# Shaping a minibinder for a winged helix-turn-helix protein

The starting design is a helical minibinder of 79 residues. It rests its second helix, the following loop and its fourth helix against its target, a winged helix-turn-helix domain-containing protein from Pseudomonadota.

Target sequence: MRKVTIKAESLRAAGERFKRTWKTGQAEGEFITFENGDLMLQTLTRKRWELINTLMNRGAMGVRELARSVNRDPKNVHTDIAALKEIGLVTDIEGRVTVPYDEIDYIVARPKRTAVNA

Starting design: SKSKKELKKELLDLIKELIEKLKGDKKKSKRLKIAYDFLKNKNFKISKKKIESVIDEVKKYVKEIDSEKVFEAIEKLFQ

Here is the predicted structure of the unmutated complex.
């Protein structure tokens, strides 16, 4: 089972996570992160989520078949798939596109909230 | 000159080269692989000048096969 966490993460927070993973020698998970929530929303639109869901439910397929599945213009689906490949959420295998994750955690959280000690 | 995307690819290729040089050291190569995957999957903004400076340092330390110095150089991207 392979999971990715999608969230906003400041440059400083990313640096602290990078330092921790180096010191421990253990990855804290797989992440696709954006500088802020506005960029997350601009990138992961409703129509792009429809493509992700279709690929996760039906498996790898060609872009023309995907476009038919969602009743969209293949050129526009190609553009969306290119954007999803660039951020690492979609990969191309032998001319077919797929989501290489079994689970996606999409997280919106208040930054820098420290838990109160009991 | 090179785009940010080309510079990022160059940095990732340098880390991959060091991973190969250190394949006999499982601890160091594993840590470098984690760094490689971290950088590959980051969508953040860093100036071209900063990336170029870090690449120059990383080139030096890859030649010296010094994974700790490579890490320290890469960490400067996040300051």
């Amino acid at each position: 089972m392979r999971k990715v966490t999608i969230k906003a993460e400041s440059l400083r927070a990313a640096g602290e996570r990078f330092k921790r993973t180096w010191k421990t020698g253990q990855a804290e998970g797989e992440f696709i992160t954006f500088e802020n929530g506005d960029l997350m929303l601009q990138t992961l639109t409703r129509k792009r989520w429809e493509l992700i869901n279709t690929l996760m439910n039906r498996g790898a397929m060609g872009v023309r078949e995907l476009a038919r599945s969602v009743n969209r213009d293949p050129k526009n689906v190609h553009t969306d798939i290119a954007a999803l490949k660039e951020i690492g959420l979609v990969t191309d295998i032998e001319g077919r596109v797929t989501v290489p994750y079994d689970e996606i955690d999409y997280i919106v959280a208040r930054p820098k909230r420290t838990a109160v000690n009991a | 000159s090179k785009s940010k995307k080309e510079l990022k690819k160059e940095l990732l290729d340098l880390i991959k080269e060091l991973i190969e040089k250190l394949k006999g050291d499982k601890k160091k190569s594993k840590r470098l692989k984690i760094a490689y995957d971290f950088l590959k999957n980051k969508n953040f903004k860093i100036s071209k000048k900063k990336i170029e400076s870090v690449i120059d340092e990383v080139k030096k330390y890859v030649k010296e096969i010094d994974s700790e110095k490579v890490f320290e150089a890469i960490e400067k991207l996040f300051q």

Most contacts fall on a target helix carrying L11, A14, F18 and W22, while the binder's loop meets a target strand at T33. Every structure and outcome here is a prediction, with no experimental measurement behind it. Each round alters the running best and is compared with it.

## Round 1: R31W + E68A

What happens when binder R31 and E68, both hydrogen bonded to target W22, become tryptophan and alanine? The design ranks lower, and the model cannot place it reliably. Losing those bonds, along with the arginine's packing against W22, may be responsible, but the two effects cannot be separated.

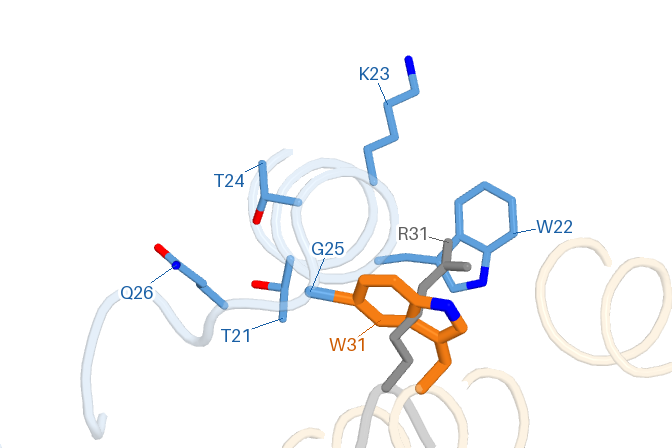
R31W near target T21 through Q26, with the old side chain gray, the new one orange and target residues blue. In every panel, a dashed line is a polar contact in that particular model; the text counts only contacts that most of the models share.

## Round 2: F71G

Binder F71, on helix 4, lies against target F18, K19 and W22. What does removing its side chain do? The modelled interaction gets stronger, and F71G enters the running best.

Glycine only grazes F18 and W22, while binder E75 gains contact with F18 and gives up its salt bridge to K19. The bulky ring may have kept helix 4 from settling against the target.

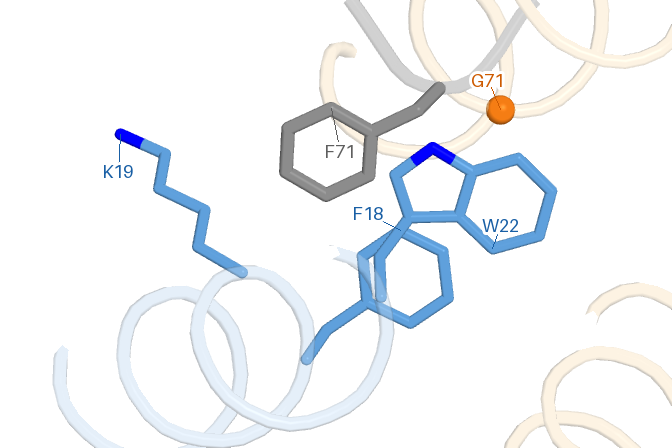
F71G with target F18, K19 and W22.

## Round 3: L32F + F44Y

Binder L32 touches target W22, and binder F44 nestles among target E9, L11, A14 and E35. How does enlarging both play out? The pair scores far below the running best, with no dependable binding arrangement. Crowding at either site is plausible, though neither can be singled out.

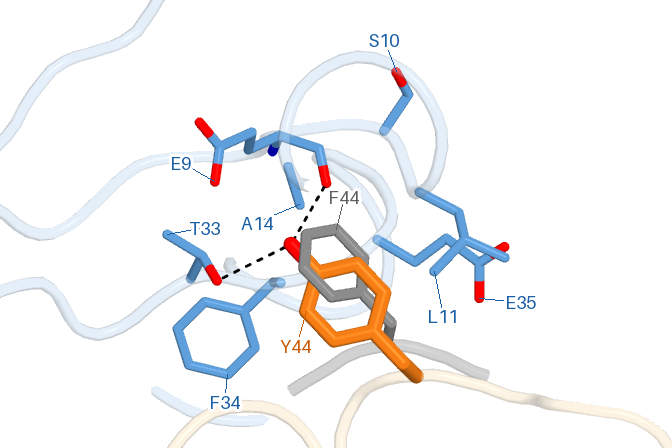
F44Y among target E9, L11, A14 and E35.

## Round 4: L32Y

What if binder L32 alone changes, offering target W22 a tyrosine? This is expected to reduce affinity. Tyrosine still reaches W22, but binder A35 loses its contact there, and binder N43 loses its backbone pairing with target T33. The larger ring probably nudges the binder out of position.

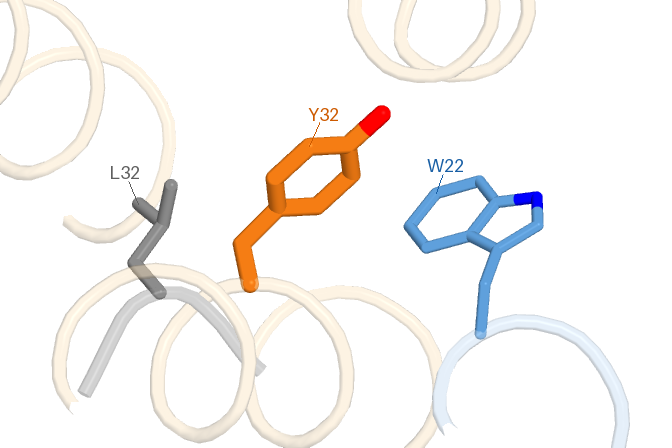
L32Y beside target W22.

## Round 5: K42L

K42, in the binder's loop, only brushes target T33. How does leucine compare? It ranks far higher, and K42L is carried forward.

Leucine itself makes only glancing contact with target A14 and T33. The gains appear next door: binder N41 hydrogen bonds to the backbone of target F31, and binder F44 packs against T33. Replacing a flexible, charged side chain with a shorter, nonpolar one may help this segment lie along the target strand.

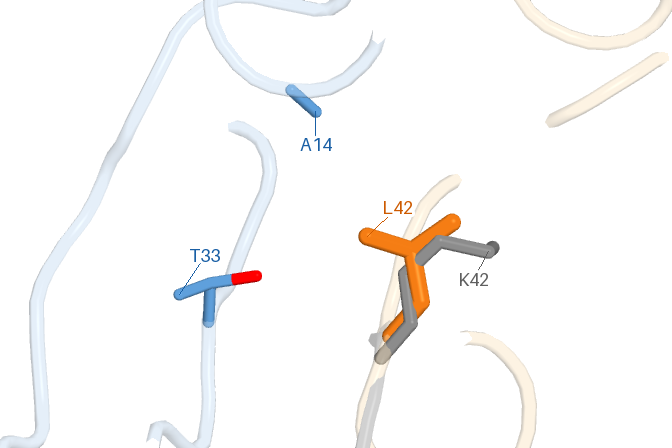
K42L with target A14 and T33.

## Round 6: L39F

Binder L39, on helix 2, has no lasting contact with the target. What does phenylalanine bring? By the model, the design is less likely to bind. The ring finds no steady partner either, and binder I46 loses touch with target L11. Extra bulk may disturb the binder's own packing.

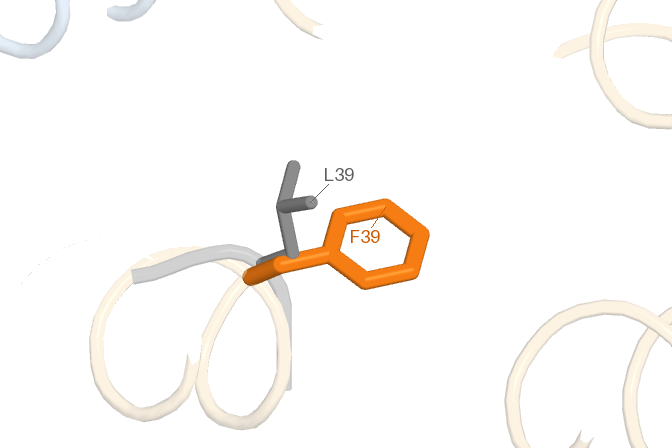
L39F, with no target residue near enough to be drawn.

## Round 7: K40V

How does valine fare in place of binder K40, which skims target K85 and E86? It scores below the running best, retaining only a faint contact with E86. A nonpolar side chain that branches next to the backbone may suit neither these charged neighbours nor the binder's helix.

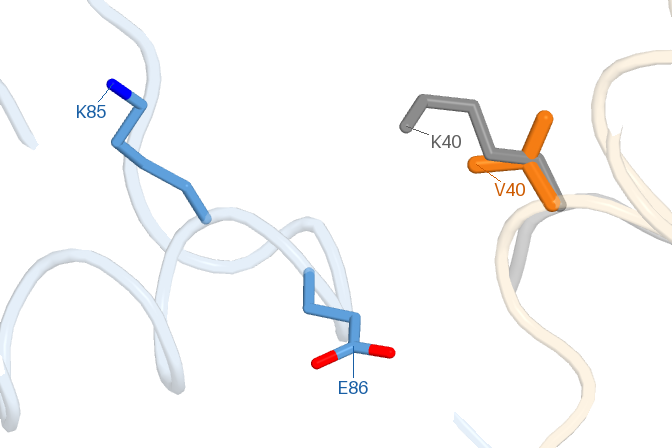
K40V near target K85 and E86.

## Round 8: I74A

Binder I74 leans on target F18 from helix 4. What follows from trimming it to alanine? The ranking is essentially unchanged, and the substitution is not kept. Alanine still contacts F18, and binder L39 now does too, perhaps making up for the lost bulk.

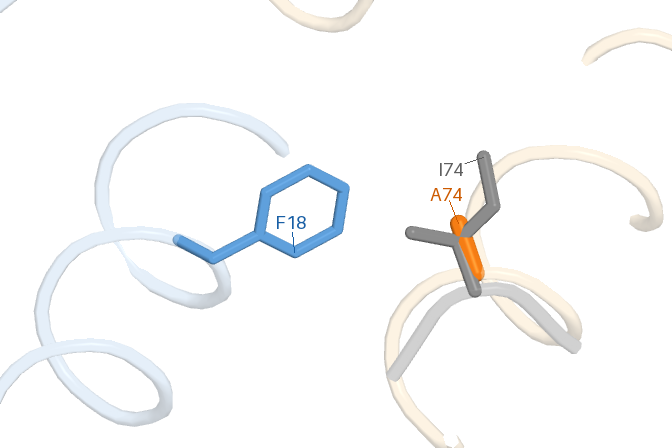
I74A beside target F18.

## Round 9: N41D

Binder N41 hydrogen bonds to the backbone of target F31, rests on target I32 and pairs backbones with target T33. What does aspartate do here? The modelled interaction gets weaker.

All three contacts become marginal. Aspartate has nearly the same shape, but carries a negative charge and cannot donate a side-chain hydrogen bond, which likely makes it a poorer partner for the strand's backbone.

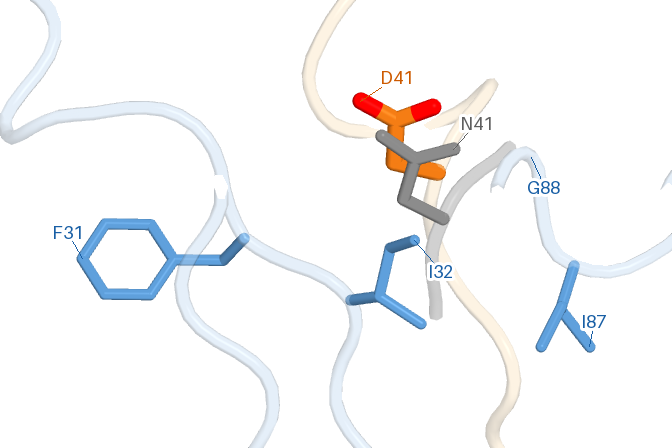
N41D with target F31, I32, I87 and G88.

## Round 10: R31V + L42M

Binder R31 lies against target W22 and bonds to its backbone, while binder L42 lightly touches target A14 and T33. What comes of valine and methionine in their places? Together they rank lower.

Valine keeps the packing without the hydrogen bond, and methionine grazes only T33. The missing bond is a reasonable suspect, but giving up leucine could also matter.

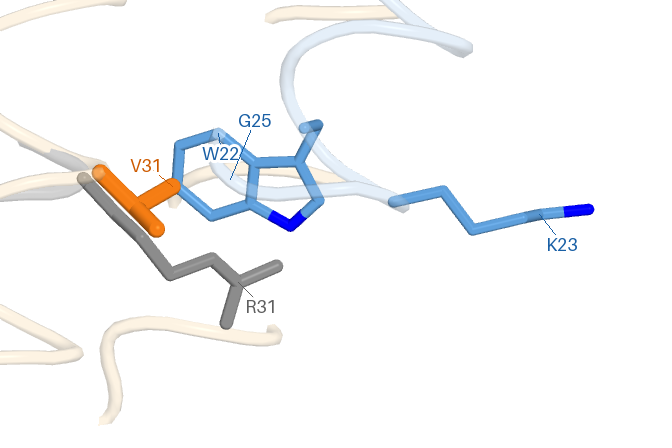
R31V near target W22, K23 and G25.

## Round 11: L32I

What happens at target W22 when binder L32 becomes its isomer, isoleucine? The change is expected to reduce affinity sharply. Isoleucine still packs against W22, so the contacts do not explain the drop. The site may depend on leucine's particular shape and its ease in forming a helix.

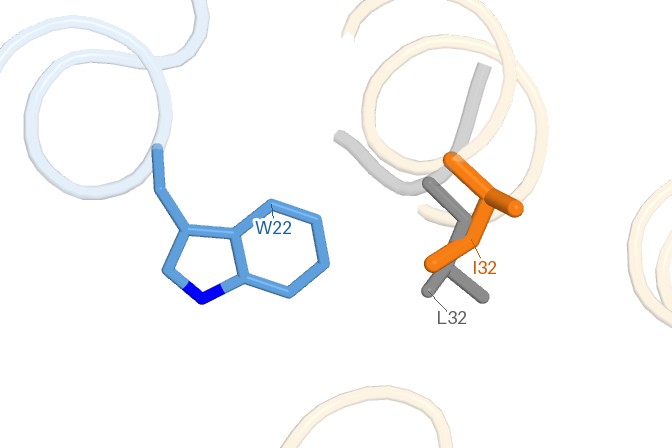
L32I beside target W22.

## Round 12: R31F + A35K

Binder A35 sits against target F18 and W22, a helical turn from binder R31 and its bond to W22. How do phenylalanine at 31 and lysine at 35 fare? They score far below the running best.

The phenylalanine leaves W22 for target T24 and G25. Lysine touches target T21 and W22 and bonds to T21's backbone, but loses F18. A long, charged residue probably fits poorly beside these aromatic rings, though losing the arginine may contribute.

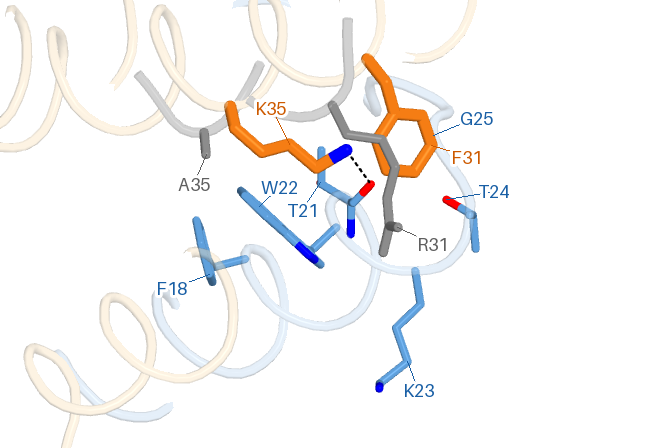
R31F + A35K with target F18, T21, W22, T24 and G25.

## Round 13: K30N + F78Y

Binder K30 scarcely reaches target G25, whereas binder F78 covers target L11, A14, G15 and F18. What do asparagine and tyrosine change? The model finds binding much less likely.

Asparagine makes no steady contact, tyrosine loses F18, and binder N41 loses its hydrogen bonds to the target strand. The added hydroxyl may be awkward on this nonpolar patch, although F78Y is not tested alone.

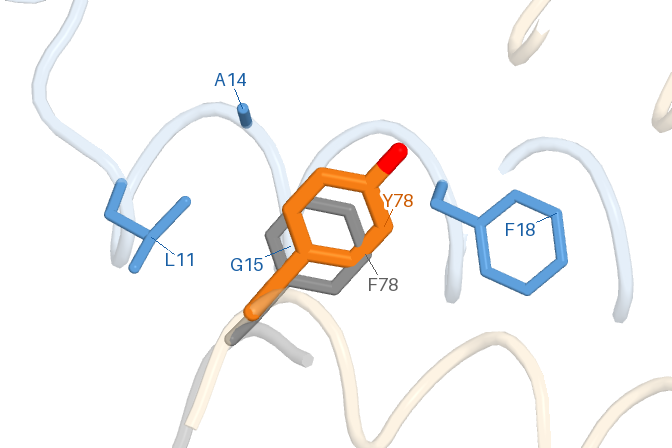
F78Y with target L11, A14, G15 and F18.

## Round 14: N41Y

What if tyrosine replaces binder N41 along target F31, I32 and T33? The design ranks lower. Tyrosine keeps the I32 contact and the T33 backbone pairing, and also reaches target I87 and G88, but the bond to F31 is gone. As with aspartate, that loss suggests asparagine's amide is valuable here.

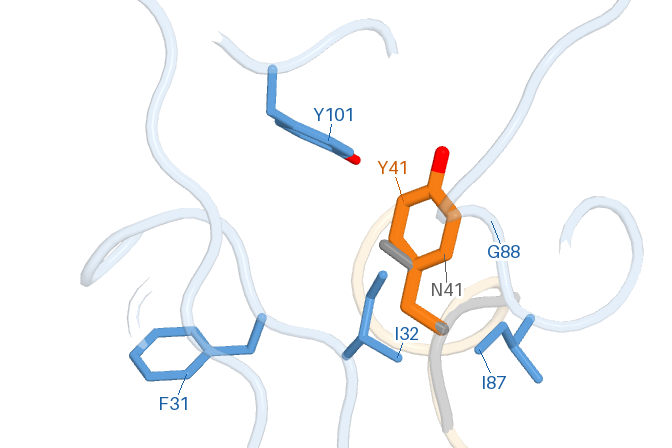
N41Y among target F31, I32, I87, G88 and Y101.

## Round 15: K45S + I74L

Binder K45 meets target E35 through packing and a backbone hydrogen bond, and binder I74 touches target F18. What results from serine and leucine here? The pair is expected to enhance affinity, and both join the running best.

Serine keeps just the backbone bond, leucine stays on F18, and binder K40 gains a hydrogen bond to the backbone of target K85. A subtle reseating may explain the gain, but neither substitution can claim it alone.

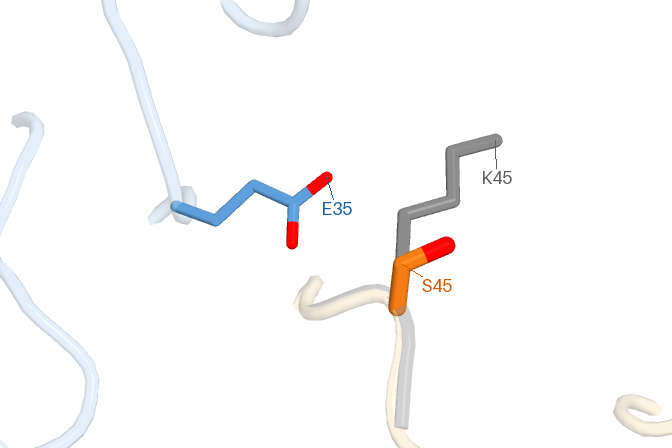
K45S beside target E35.

## Round 16: L32P

How does proline do in place of binder L32, next to target W22? The modelled interaction gets much weaker. The W22 contact survives, but binder I34 picks up target T21 and G25, and binder K40 loses its bond to target K85. Proline lacks the backbone hydrogen that helices rely on, so it probably distorts helix 2.

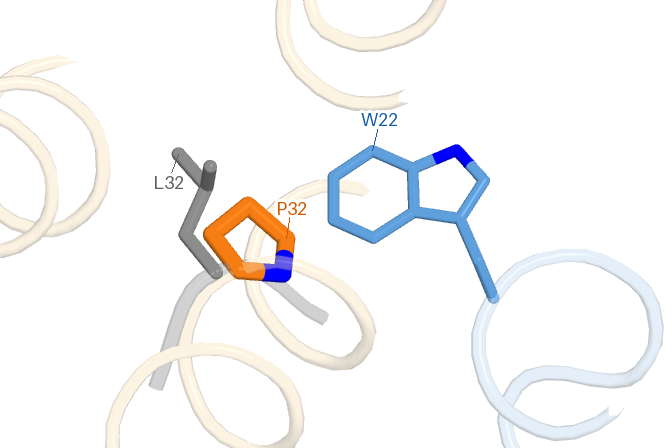
L32P beside target W22.

## Round 17: F38M

Binder F38 lies across target R17 and F18. What difference does methionine make? Very little to the ranking, so phenylalanine stays. Methionine holds both contacts and adds target T21, while binder I34 loses target Q26. A flexible nonpolar chain can apparently stand in for the ring.

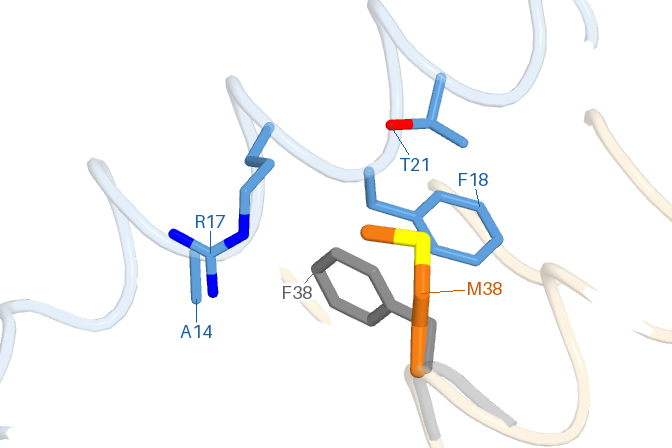
F38M with target A14, R17, F18 and T21.

## Round 18: K5R + K40N

Binder K5, on helix 1, forms a salt bridge with target E86, and binder K40 bonds to the backbone of target K85. What happens with arginine and asparagine instead? The design scores about level with the running best and is not kept.

Arginine touches E86 without the salt bridge, and asparagine only skirts E86. Both polar links seem dispensable, and asparagine's polarity may suit position 40 better than valine does.

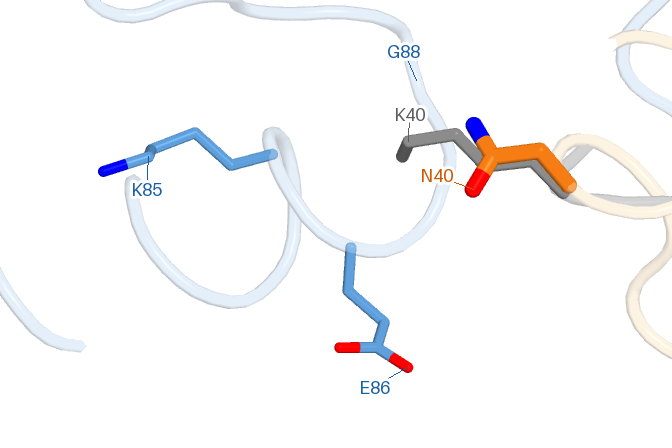
K40N near target K85, E86 and G88.

## The overall best design

The best design comes from round 15 and carries K42L + K45S + F71G + I74L. It ranks far higher than the start, and its interface is predicted with confidence.

Final sequence: SKSKKELKKELLDLIKELIEKLKGDKKKSKRLKIAYDFLKNLNFSISKKKIESVIDEVKKYVKEIDSEKVGEALEKLFQ

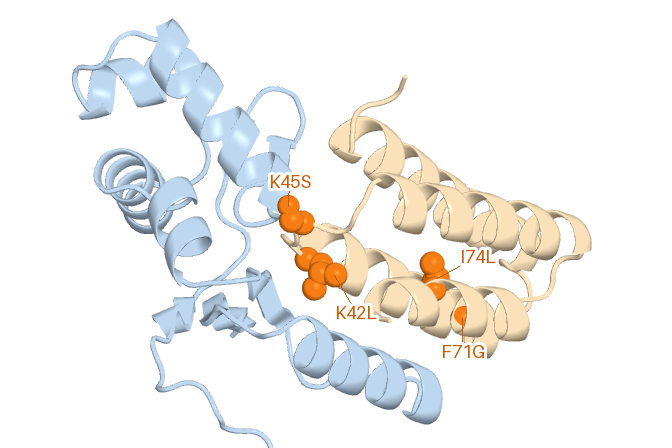
The whole final complex, with the target pale blue, the binder pale orange and side chains that differ from the start as orange spheres.

## What this target wants from a binder

The predictions favor well-fitted nonpolar cover for the target helix: binder L32 on W22, a small A35 against F18 and W22, and F44 and F78 over L11 and A14. Leucine at 32 outranks every replacement tried, while the evidence for the other three comes only from paired substitutions. Binder position 71 does better as glycine than phenylalanine, and positions 38 and 74 accept more than one nonpolar side chain.

Along the target strand, the model favors backbone pairing through binder N41 and N43, with an amide at 41 to bond to target F31 and leucine in place of lysine at 42. Toward the edges, it favors a polar residue at binder position 40 and probably arginine at 31, though that residue is never changed alone.

The binder changes to avoid, by these predictions, are rings, isoleucine or proline at 32, phenylalanine at 39, valine at 40, and aspartate or tyrosine at 41. Lysine at 35 and tyrosine at 44 or 78 also deserve caution, since each appears in a pair that ranks far lower.